User: A lone tryptophan sits in the largely helical site on this target, a HigA-family addiction module antidote protein from Alphaproteobacteria. The binder is a nanobody, and both chains are numbered sequentially.

Target: MQPGEILREDIISELELRKSHIARMLGIARHTLYDILDETQLVTVAMALRFGKLFGNGPVLWLNLQRSCDLDQPRGTGRRDEAIPTLHAA

Starting nanobody: QVQLVETGGGLVQPGGSLRLSCTASGFTSSHKLMTWYRQAPGKQRELVAVIMIGNGTTNYTDSVRGRFTISRDNTKNMVYLQMNSLKPEDTAVYYCNVASNKSWGQGTQVTVSS

Structure prediction before any mutation:
């Protein structure tokens, strides 16, 4: 459920452009684009700006997709979770 | 495969409102988000709004932010799109889907004309 899934399956798959051409239009290396599409690299602010410009969505959509994905990831490693406590005023 | 049925489209004047509904059949716990897309004649299908199943977080393309609201019925696999302050450029066929699902519904036509 990474932004790369939406890019790969829903947006780029509908274009009649080679991925290498898309990477040139974005001003990035081909491997960077492939890593995002394969969900092995996160969408950074810089990348969200490039996607927002190229596809016309604006950068906020891409940043929010990445943030939502990051928040949905399992927390912690090694054990079941202990949540950080919540400080209360009560 | 998830099967999608969109309803609620229609003809409205600029500034008007519509509420679209989407029923998803075959939705499972592996599906993490539900989406609305739209496609105007001669244009590519574009992402409009997203709702995350896990935490309910919503997200919008810039052109509709502040005017459209995506929501979900937690007891059913239904998603809604409340569209306010409609503009002629919102005219399109609207589709709902889940990420990576290649089976699209017929969509529902929204027409905003003066």
């Amino acid at each position: 459920m990474q932004p790369g899934e939406i890019l790969r399956e829903d947006i780029i798959s509908e274009l009649e452009l080679r991925k290498s051409h898309i990477a040139r239009m974005l001003g990035i290396a081909r491997h960077t684009l492939y890593d995002i599409l394969d969900e092995t690299q996160l969408v950074t602010v810089a990348m969200a700006l490039r996607f927002g410009k190229l596809f016309g969505n604006g950068p906020v959509l891409w940043l929010n997709l990445q943030r939502s994905c990051d928040l949905d990831q399992p927390r912690g490693t090694g054990r079941r979770d202990e949540a950080i406590p919540t400080l209360h005023a009560a | 495969q998830v099967q999608l049925v969109e309803t609620g489209g229609g003809l409205v004047q600029p500034g008007g409102s519509l509420r679209l509904s989407c029923t998803a059949s075959g939705f499972t716990s592996s599906h993490k988000l539900m989406t609305w897309y739209r496609q105007a004649p001669g244009k590519q299908r574009e992402l409009v709004a997203v709702i995350m199943i896990g935490n309910g977080t919503t997200n919008y393309t810039d052109s509709v932010r502040g005017r459209f609201t995506i929501s979900r019925d937690n007891t059913k696999n239904m998603v809604y799109l409340q569209m306010n302050s409609l503009k002629p450029e919102d005219t399109a066929v609207y589709y709902c889907n889940v990420a990576s699902n290649k089976s699209w519904g017929q969509g529902t036509q929204v027409t905003v004309s003066s």

How should I read the effects of mutating the nanobody?

Expert: The structures and the outcomes judged from their interfaces are all computed, not measured. Each mutant is made from the best design so far and compared with it. The starting nanobody has no reliable predicted placement on the target.

User: What does Gly54Asn do in CDR2?

Expert: Predicted binding is about the same. Asparagine adds an amide that can form hydrogen bonds, but the nanobody's placement stays uncertain, so no partner can be assigned. The starting design is kept.

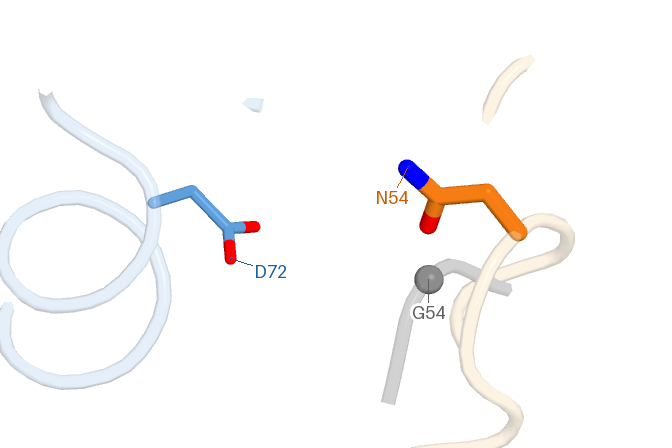
Gly54Asn near target Asp72, with the old side chain in gray, the new one in orange and target residues in blue. Throughout, dashed lines are the polar contacts of just the one model drawn; the description keeps to bonds found in a majority of the models.

User: And Lys102His, in CDR3?

Expert: The modelled interaction is essentially unchanged. The lysine had no dependable contacts, whereas the histidine hydrogen-bonds to target Glu9 and rests against it. That contact brings no overall gain, and the mutation is not carried forward.

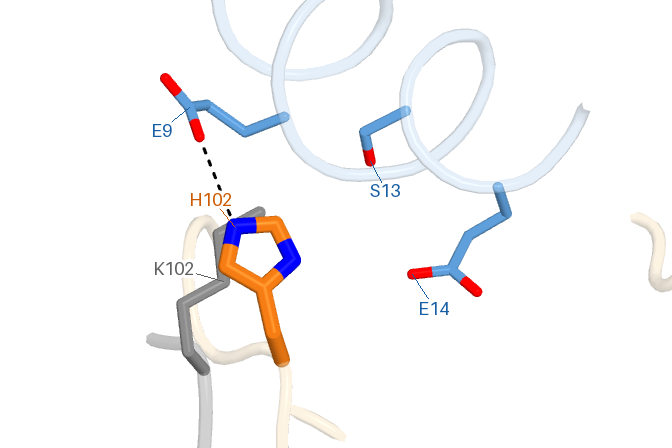
Lys102His with target Glu9, Ser13 and Glu14.

User: What about Gly54Ile/Ser100Pro?

Expert: Predicted binding is weaker. The pair adds a greasy branch to CDR2 and a rigid ring to CDR3, but with no trustworthy pose before or after, contacts cannot explain the decline.

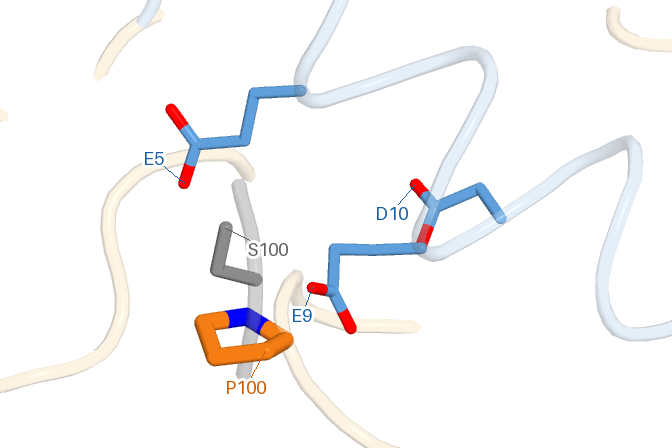
Ser100Pro with target Glu5, Glu9 and Asp10.

User: How does Leu33Phe/Asn55His/Lys102Glu fare?

Expert: The modelled interaction gets weaker. All three CDRs change, and the placement remains unresolved. A glutamate might be unwelcome at such an acidic site, but it cannot be separated from the two new rings.

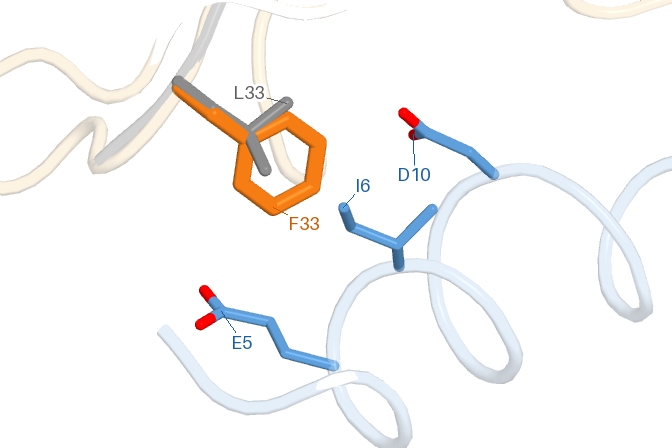
Leu33Phe with target Glu5, Ile6 and Asp10, the earlier binder overlaid on the new pose.

User: Leu33Ile/Ser100Met?

Expert: This mutant has weaker predicted binding. It moves a side-chain branch in CDR1 and puts a long, nonpolar residue in CDR3. Neither has a dependable contact to interpret.

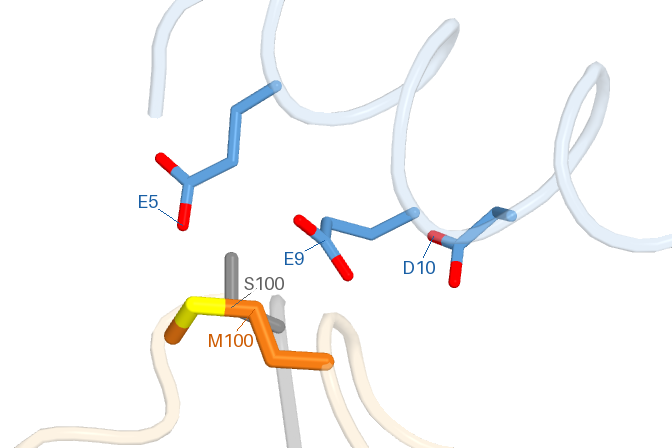
Ser100Met with target Glu5, Glu9 and Asp10.

User: What happens with Asn59Asp/Ala99Met/Ser100Val?

Expert: The modelled interaction weakens. CDR2 gains a negative charge and CDR3 gains hydrophobic bulk, yet the nanobody still finds no convincing position, leaving the cause open.

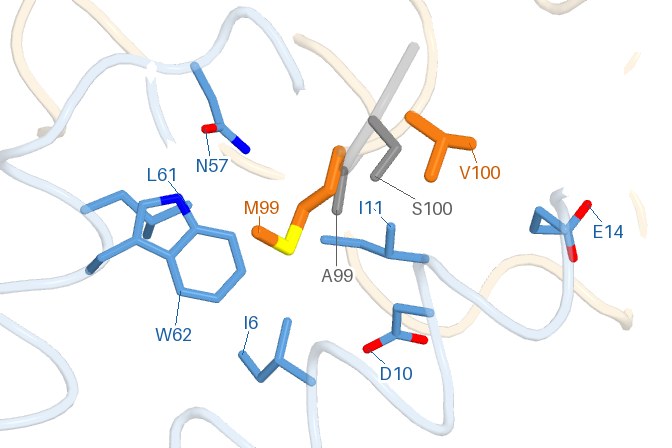
Ala99Met/Ser100Val with target residues including Ile6, Asp10 and Trp62, the earlier binder overlaid on the new pose.

User: And Asn59Met/Lys102Arg?

Expert: Predicted binding is weaker here too. Arginine preserves the charge in CDR3, while methionine replaces a polar group in CDR2. The pose is too uncertain to say why that hurts, and the starting nanobody remains the best design so far.

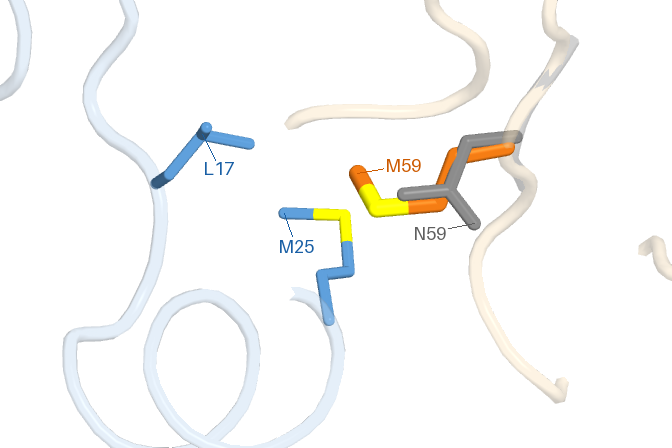
Asn59Met with target Leu17 and Met25, the earlier binder overlaid on the new pose.

User: What does Gly56Val/Asn59Ser/Ala99Pro do?

Expert: The modelled interaction gets stronger, and a credible pose emerges. In CDR2, Ser59 hydrogen-bonds to the backbone of target Leu61 and lies against target Leu65, while Val56 has no consistent partner. In CDR3, Pro99 rests on target Glu5.

A short hydroxyl side chain may suit a close approach to the helix, and proline may steady its loop, though no single mutation can take the credit. All three are carried forward.

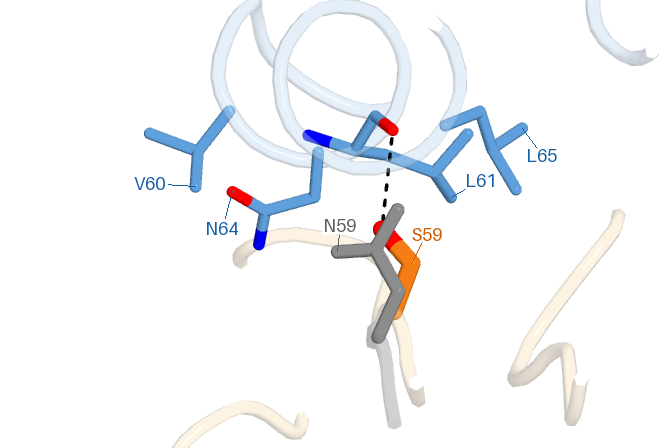
Asn59Ser with target Val60, Leu61, Asn64 and Leu65.

User: What about Ser100Gly?

Expert: Predicted binding is stronger. The serine leaned on target Glu9, whereas the glycine hydrogen-bonds to target Asp10 through its own backbone. Removing the side chain probably lets CDR3 bend or approach closely enough for that bond. Although binder Asn55 loses contact with target Asp72, this becomes the best design so far.

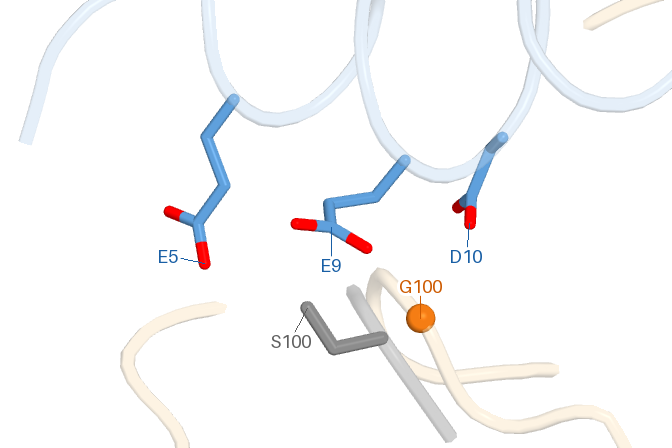
Ser100Gly with target Glu5, Glu9 and Asp10.

User: How does Val50Leu/Lys102Ser do?

Expert: The modelled interaction gets much weaker. Val50, in CDR2, touched both Ile6 and Leu65 of the target, but leucine keeps only Leu65. Lys102 grazed target Glu9 and Ser13, and serine has no lasting contact.

Binder Met52 also leaves target Ser68, and binder Ser59 leaves target Leu65. The larger leucine may disturb the fit, or the lost positive charge may matter beside an acidic helix.

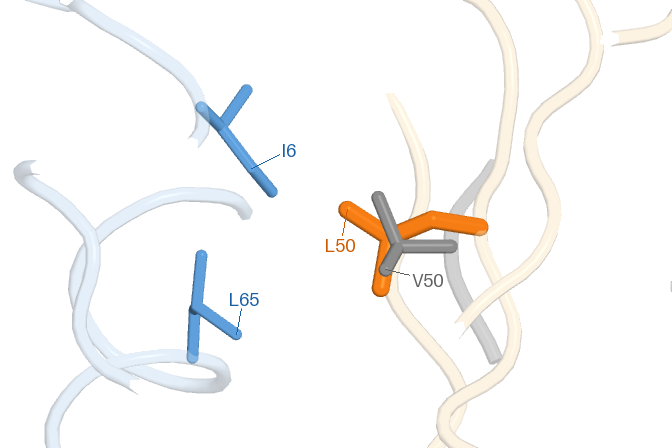
Val50Leu with target Ile6 and Leu65.

User: And Val98His, in CDR3?

Expert: Predicted binding is far weaker. The valine only brushed target Asp10, yet with histidine the pose becomes unreliable. So faint a contact does not explain the loss, and valine may instead support the loop's shape.

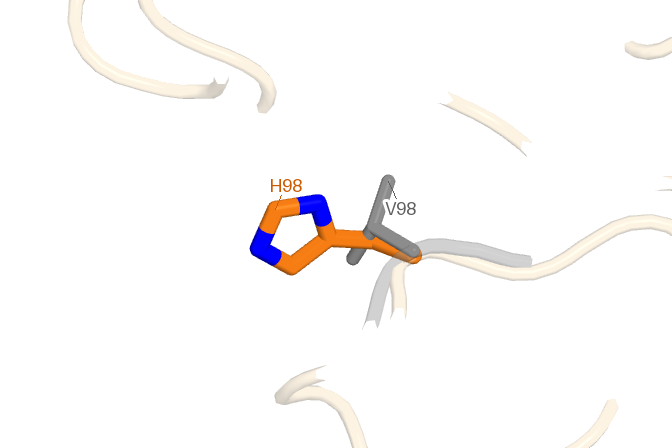
Val98His overlaid on the earlier design's pose, with no target residue near enough to draw.

User: What comes of Ser59Asp/Gly100Pro?

Expert: The modelled interaction weakens sharply. The bonds from binder Ser59 to the target's Leu61 backbone and from binder Gly100 to target Asp10 give way to an uncertain pose. Proline has no backbone NH to donate, and aspartate trades a hydroxyl donor for a charge, so either could be responsible.

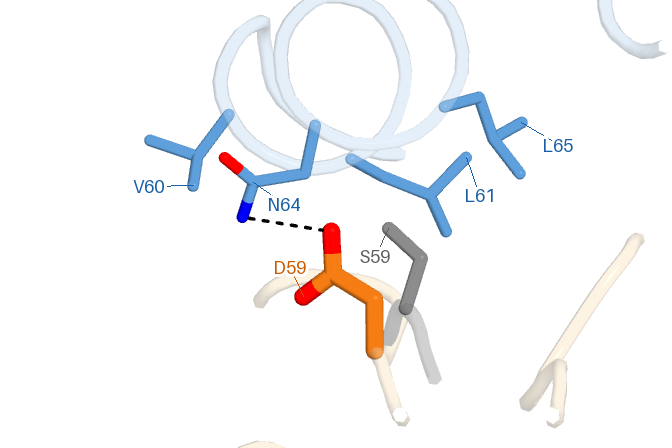
Ser59Asp with target Val60, Leu61, Asn64 and Leu65.

User: Thr57Ile/Lys102Tyr?

Expert: Much weaker binding is predicted. Thr57, in CDR2, sat against target Ser68 and hydrogen-bonded to it, while Lys102 skimmed target Glu9 and Ser13. The mutant has no dependable placement. Both replacements are bulky and could crowd the interface, but their effects cannot be separated.

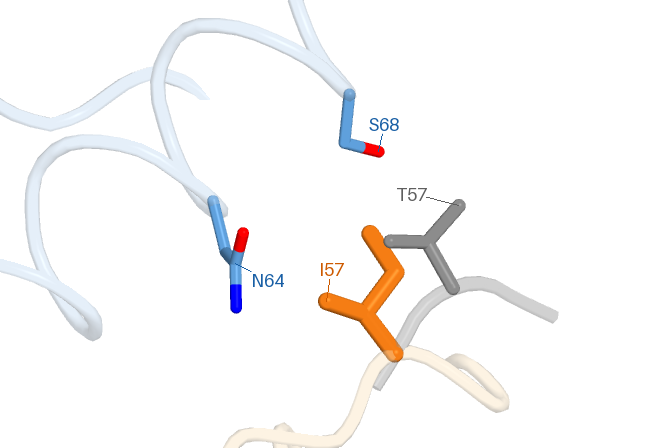
Thr57Ile with target Asn64 and Ser68.

User: What does Thr57Gly do?

Expert: The modelled interaction gets stronger, and the mutation is kept. Glycine gives up the hydrogen bond and only grazes target Ser68, but its neighbors rearrange. Binder Met52 moves off target Leu65 and onto Cys69 and Asp72, and binder Ser59 gains target Asn64. Binder Val50 loses target Leu65, and binder Tyr37 stops pressing on target Asp10.

The threonine's bond is evidently dispensable. Extra room or flexibility may let CDR2 settle along the helix, which would also fit the result with isoleucine.

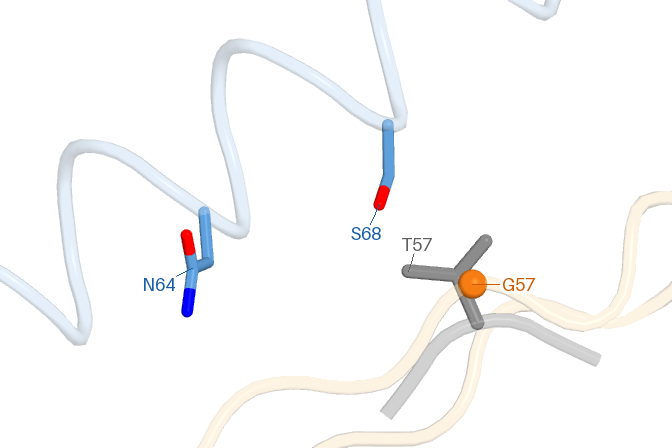
Thr57Gly with target Asn64 and Ser68.

User: How about Lys32Val/Val50Met/Ser59Thr?

Expert: Predicted binding is much weaker. Beforehand, Lys32 in CDR1 lay against target Met1, Val50 against target Ile6, and Ser59 among target Leu61, Asn64 and Leu65. Afterward there is no reliable pose. Threonine retains a hydroxyl, but its extra methyl, the longer methionine or the loss of lysine could each spoil the fit.

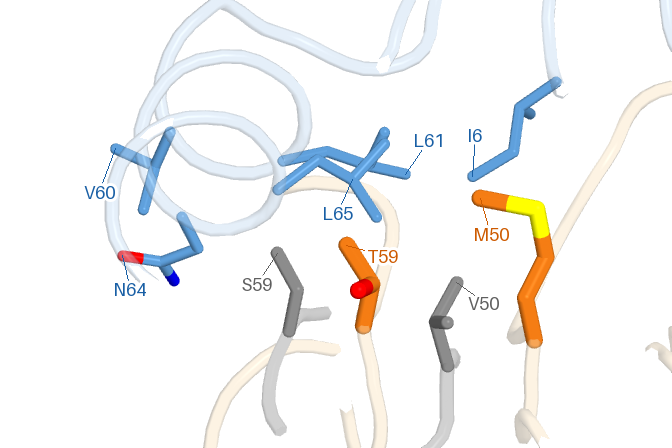
Val50Met/Ser59Thr with target Ile6, Val60, Leu61, Asn64 and Leu65.

User: And Pro99Leu?

Expert: The modelled interaction gets far weaker. Leucine keeps proline's contact with target Glu5 and reaches Ile6 as well. However, binder Val50 shifts from target Ile6 to Leu65, binder Lys32 loses target Met1, and binder Met52 loses target Asp72. Proline's compact, rigid ring seems to preserve the wider fit, so a local gain in contact can be misleading.

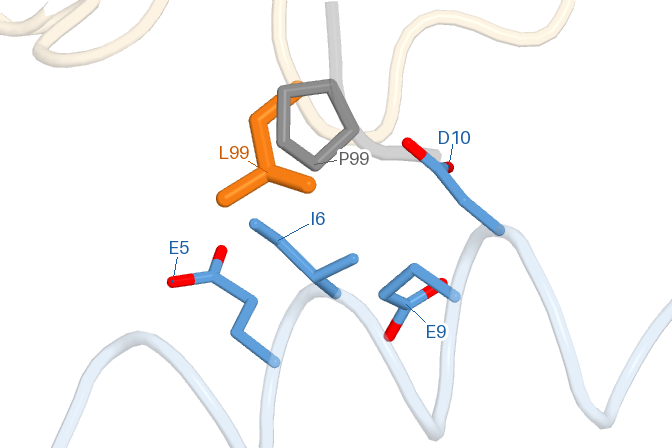
Pro99Leu with target Glu5, Ile6, Glu9 and Asp10.

User: What happens with Leu33Val/Gly54Asn?

Expert: Predicted binding is stronger, making this the best design so far. In CDR1, the shorter valine keeps target Met1 but lets go of Ile6. Where glycine had no regular partner, Asn54 hydrogen-bonds to target Asp72, a natural pairing of amide and carboxylate.

Gly54Asn alone made little difference in the starting nanobody. It may help only once the loop is positioned, though valine could also account for the gain.

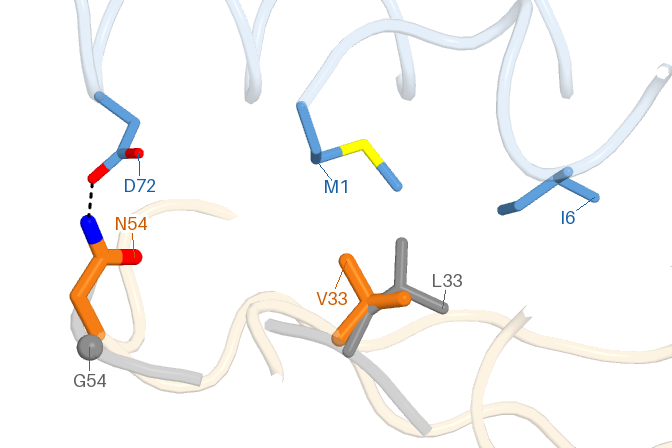
Leu33Val/Gly54Asn with target Met1, Ile6 and Asp72.

User: What about Thr58Asn/Pro99Lys/Gly100His?

Expert: The modelled interaction is much weaker. Thr58 lightly touched target Asn64 and Ser68, Pro99 rested on target Glu5 and Ile6, and Gly100 bonded to target Asp10. The mutant loses its defined pose. Lysine might seem suited to these acids, but replacing both proline and glycine plausibly reshapes CDR3. A role for Asn58 cannot be excluded.

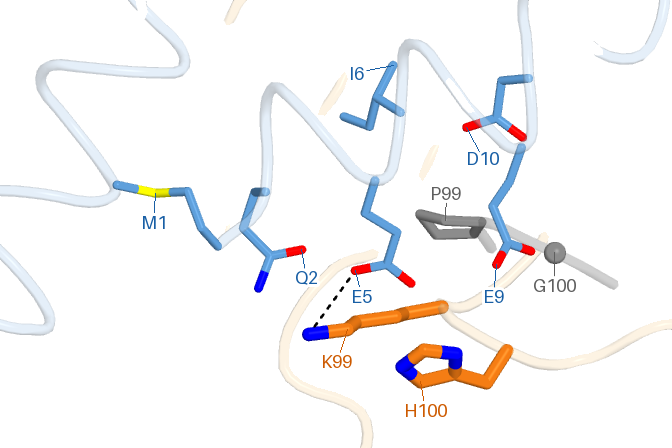
Pro99Lys/Gly100His with target residues including Glu5, Ile6, Glu9 and Asp10.

User: And Ser29Leu, in CDR1?

Expert: Predicted binding is weaker, so serine stays. Neither residue keeps in contact with the target, which suggests an indirect effect. Binder Lys102 gains a salt bridge with target Glu9, and binder Val50 and Met52 pick up target Leu65 and Met1, respectively. Against that, binder Lys32 loses target Met1 and binder Tyr37 loses its hydrogen bond to target Asp10, losses that may outweigh the gains.

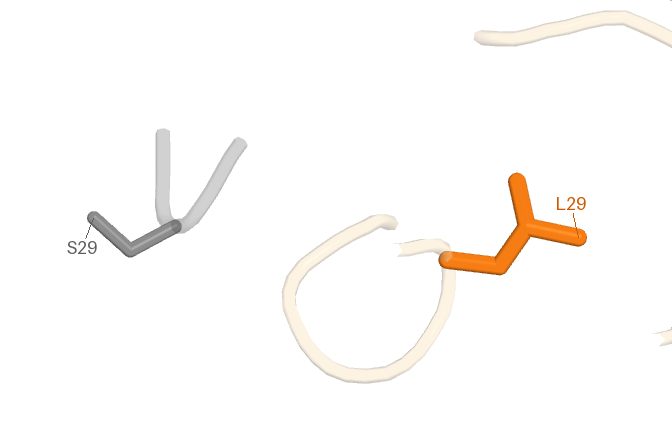
Ser29Leu with the earlier binder overlaid on the new pose and no target residue near enough to draw.

User: Which design is best overall?

Expert: It is the one carrying Leu33Val/Gly54Asn/Gly56Val/Thr57Gly/Asn59Ser/Ala99Pro/Ser100Gly. Its predicted binding is far stronger than the starting nanobody's, and its interface is modelled with confidence.

Final nanobody: QVQLVETGGGLVQPGGSLRLSCTASGFTSSHKVMTWYRQAPGKQRELVAVIMINNVGTSYTDSVRGRFTISRDNTKNMVYLQMNSLKPEDTAVYYCNVPGNKSWGQGTQVTVSS

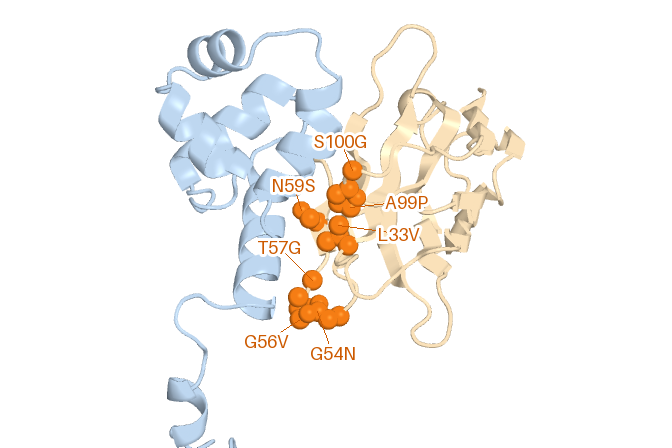
The whole final complex, with the target in pale blue, the binder in pale orange and side chains that differ from the start as orange spheres.

User: What does this target want from a binder?

Expert: The predictions favor compact residues that let the loops lie close to two helical stretches. At the target's acidic N-terminal helix, that means a rigid Pro99 against Glu5 and Ile6, and a flexible Gly100 offering its backbone to Asp10. Binder Tyr37 also hydrogen-bonds to target Asp10, and binder Lys102 to the backbone of target Glu9. Binder Val50 gives target Ile6 a small hydrophobic partner, while binder Lys32 and Val33 cover target Met1.

Along the other helix, the favored binder has a small hydroxyl, Ser59, for the target's Leu61 backbone, and no side chain at position 57. Its flexible Met52 spans target Ser68, Cys69 and Asp72, its Val56 meets target Ser68, and its Asn54 amide bonds to target Asp72. The framework contributes too, though these residues are untested by mutation: binder Leu47 meets target Leu61, binder Arg65 meets target Val60, and binder Thr61 and Asp62 bond to the backbone of target Asn57.

The clearest changes to avoid are leucine at binder position 99, histidine at 98 and, less severely, leucine at 29, each of which weakens predicted binding on its own. Larger residues at binder positions 50, 57, 59 and 100 also look unfavorable, although much of that evidence comes from combined mutations. Above all, the predictions favor preserving the fit across both helices over adding any one contact.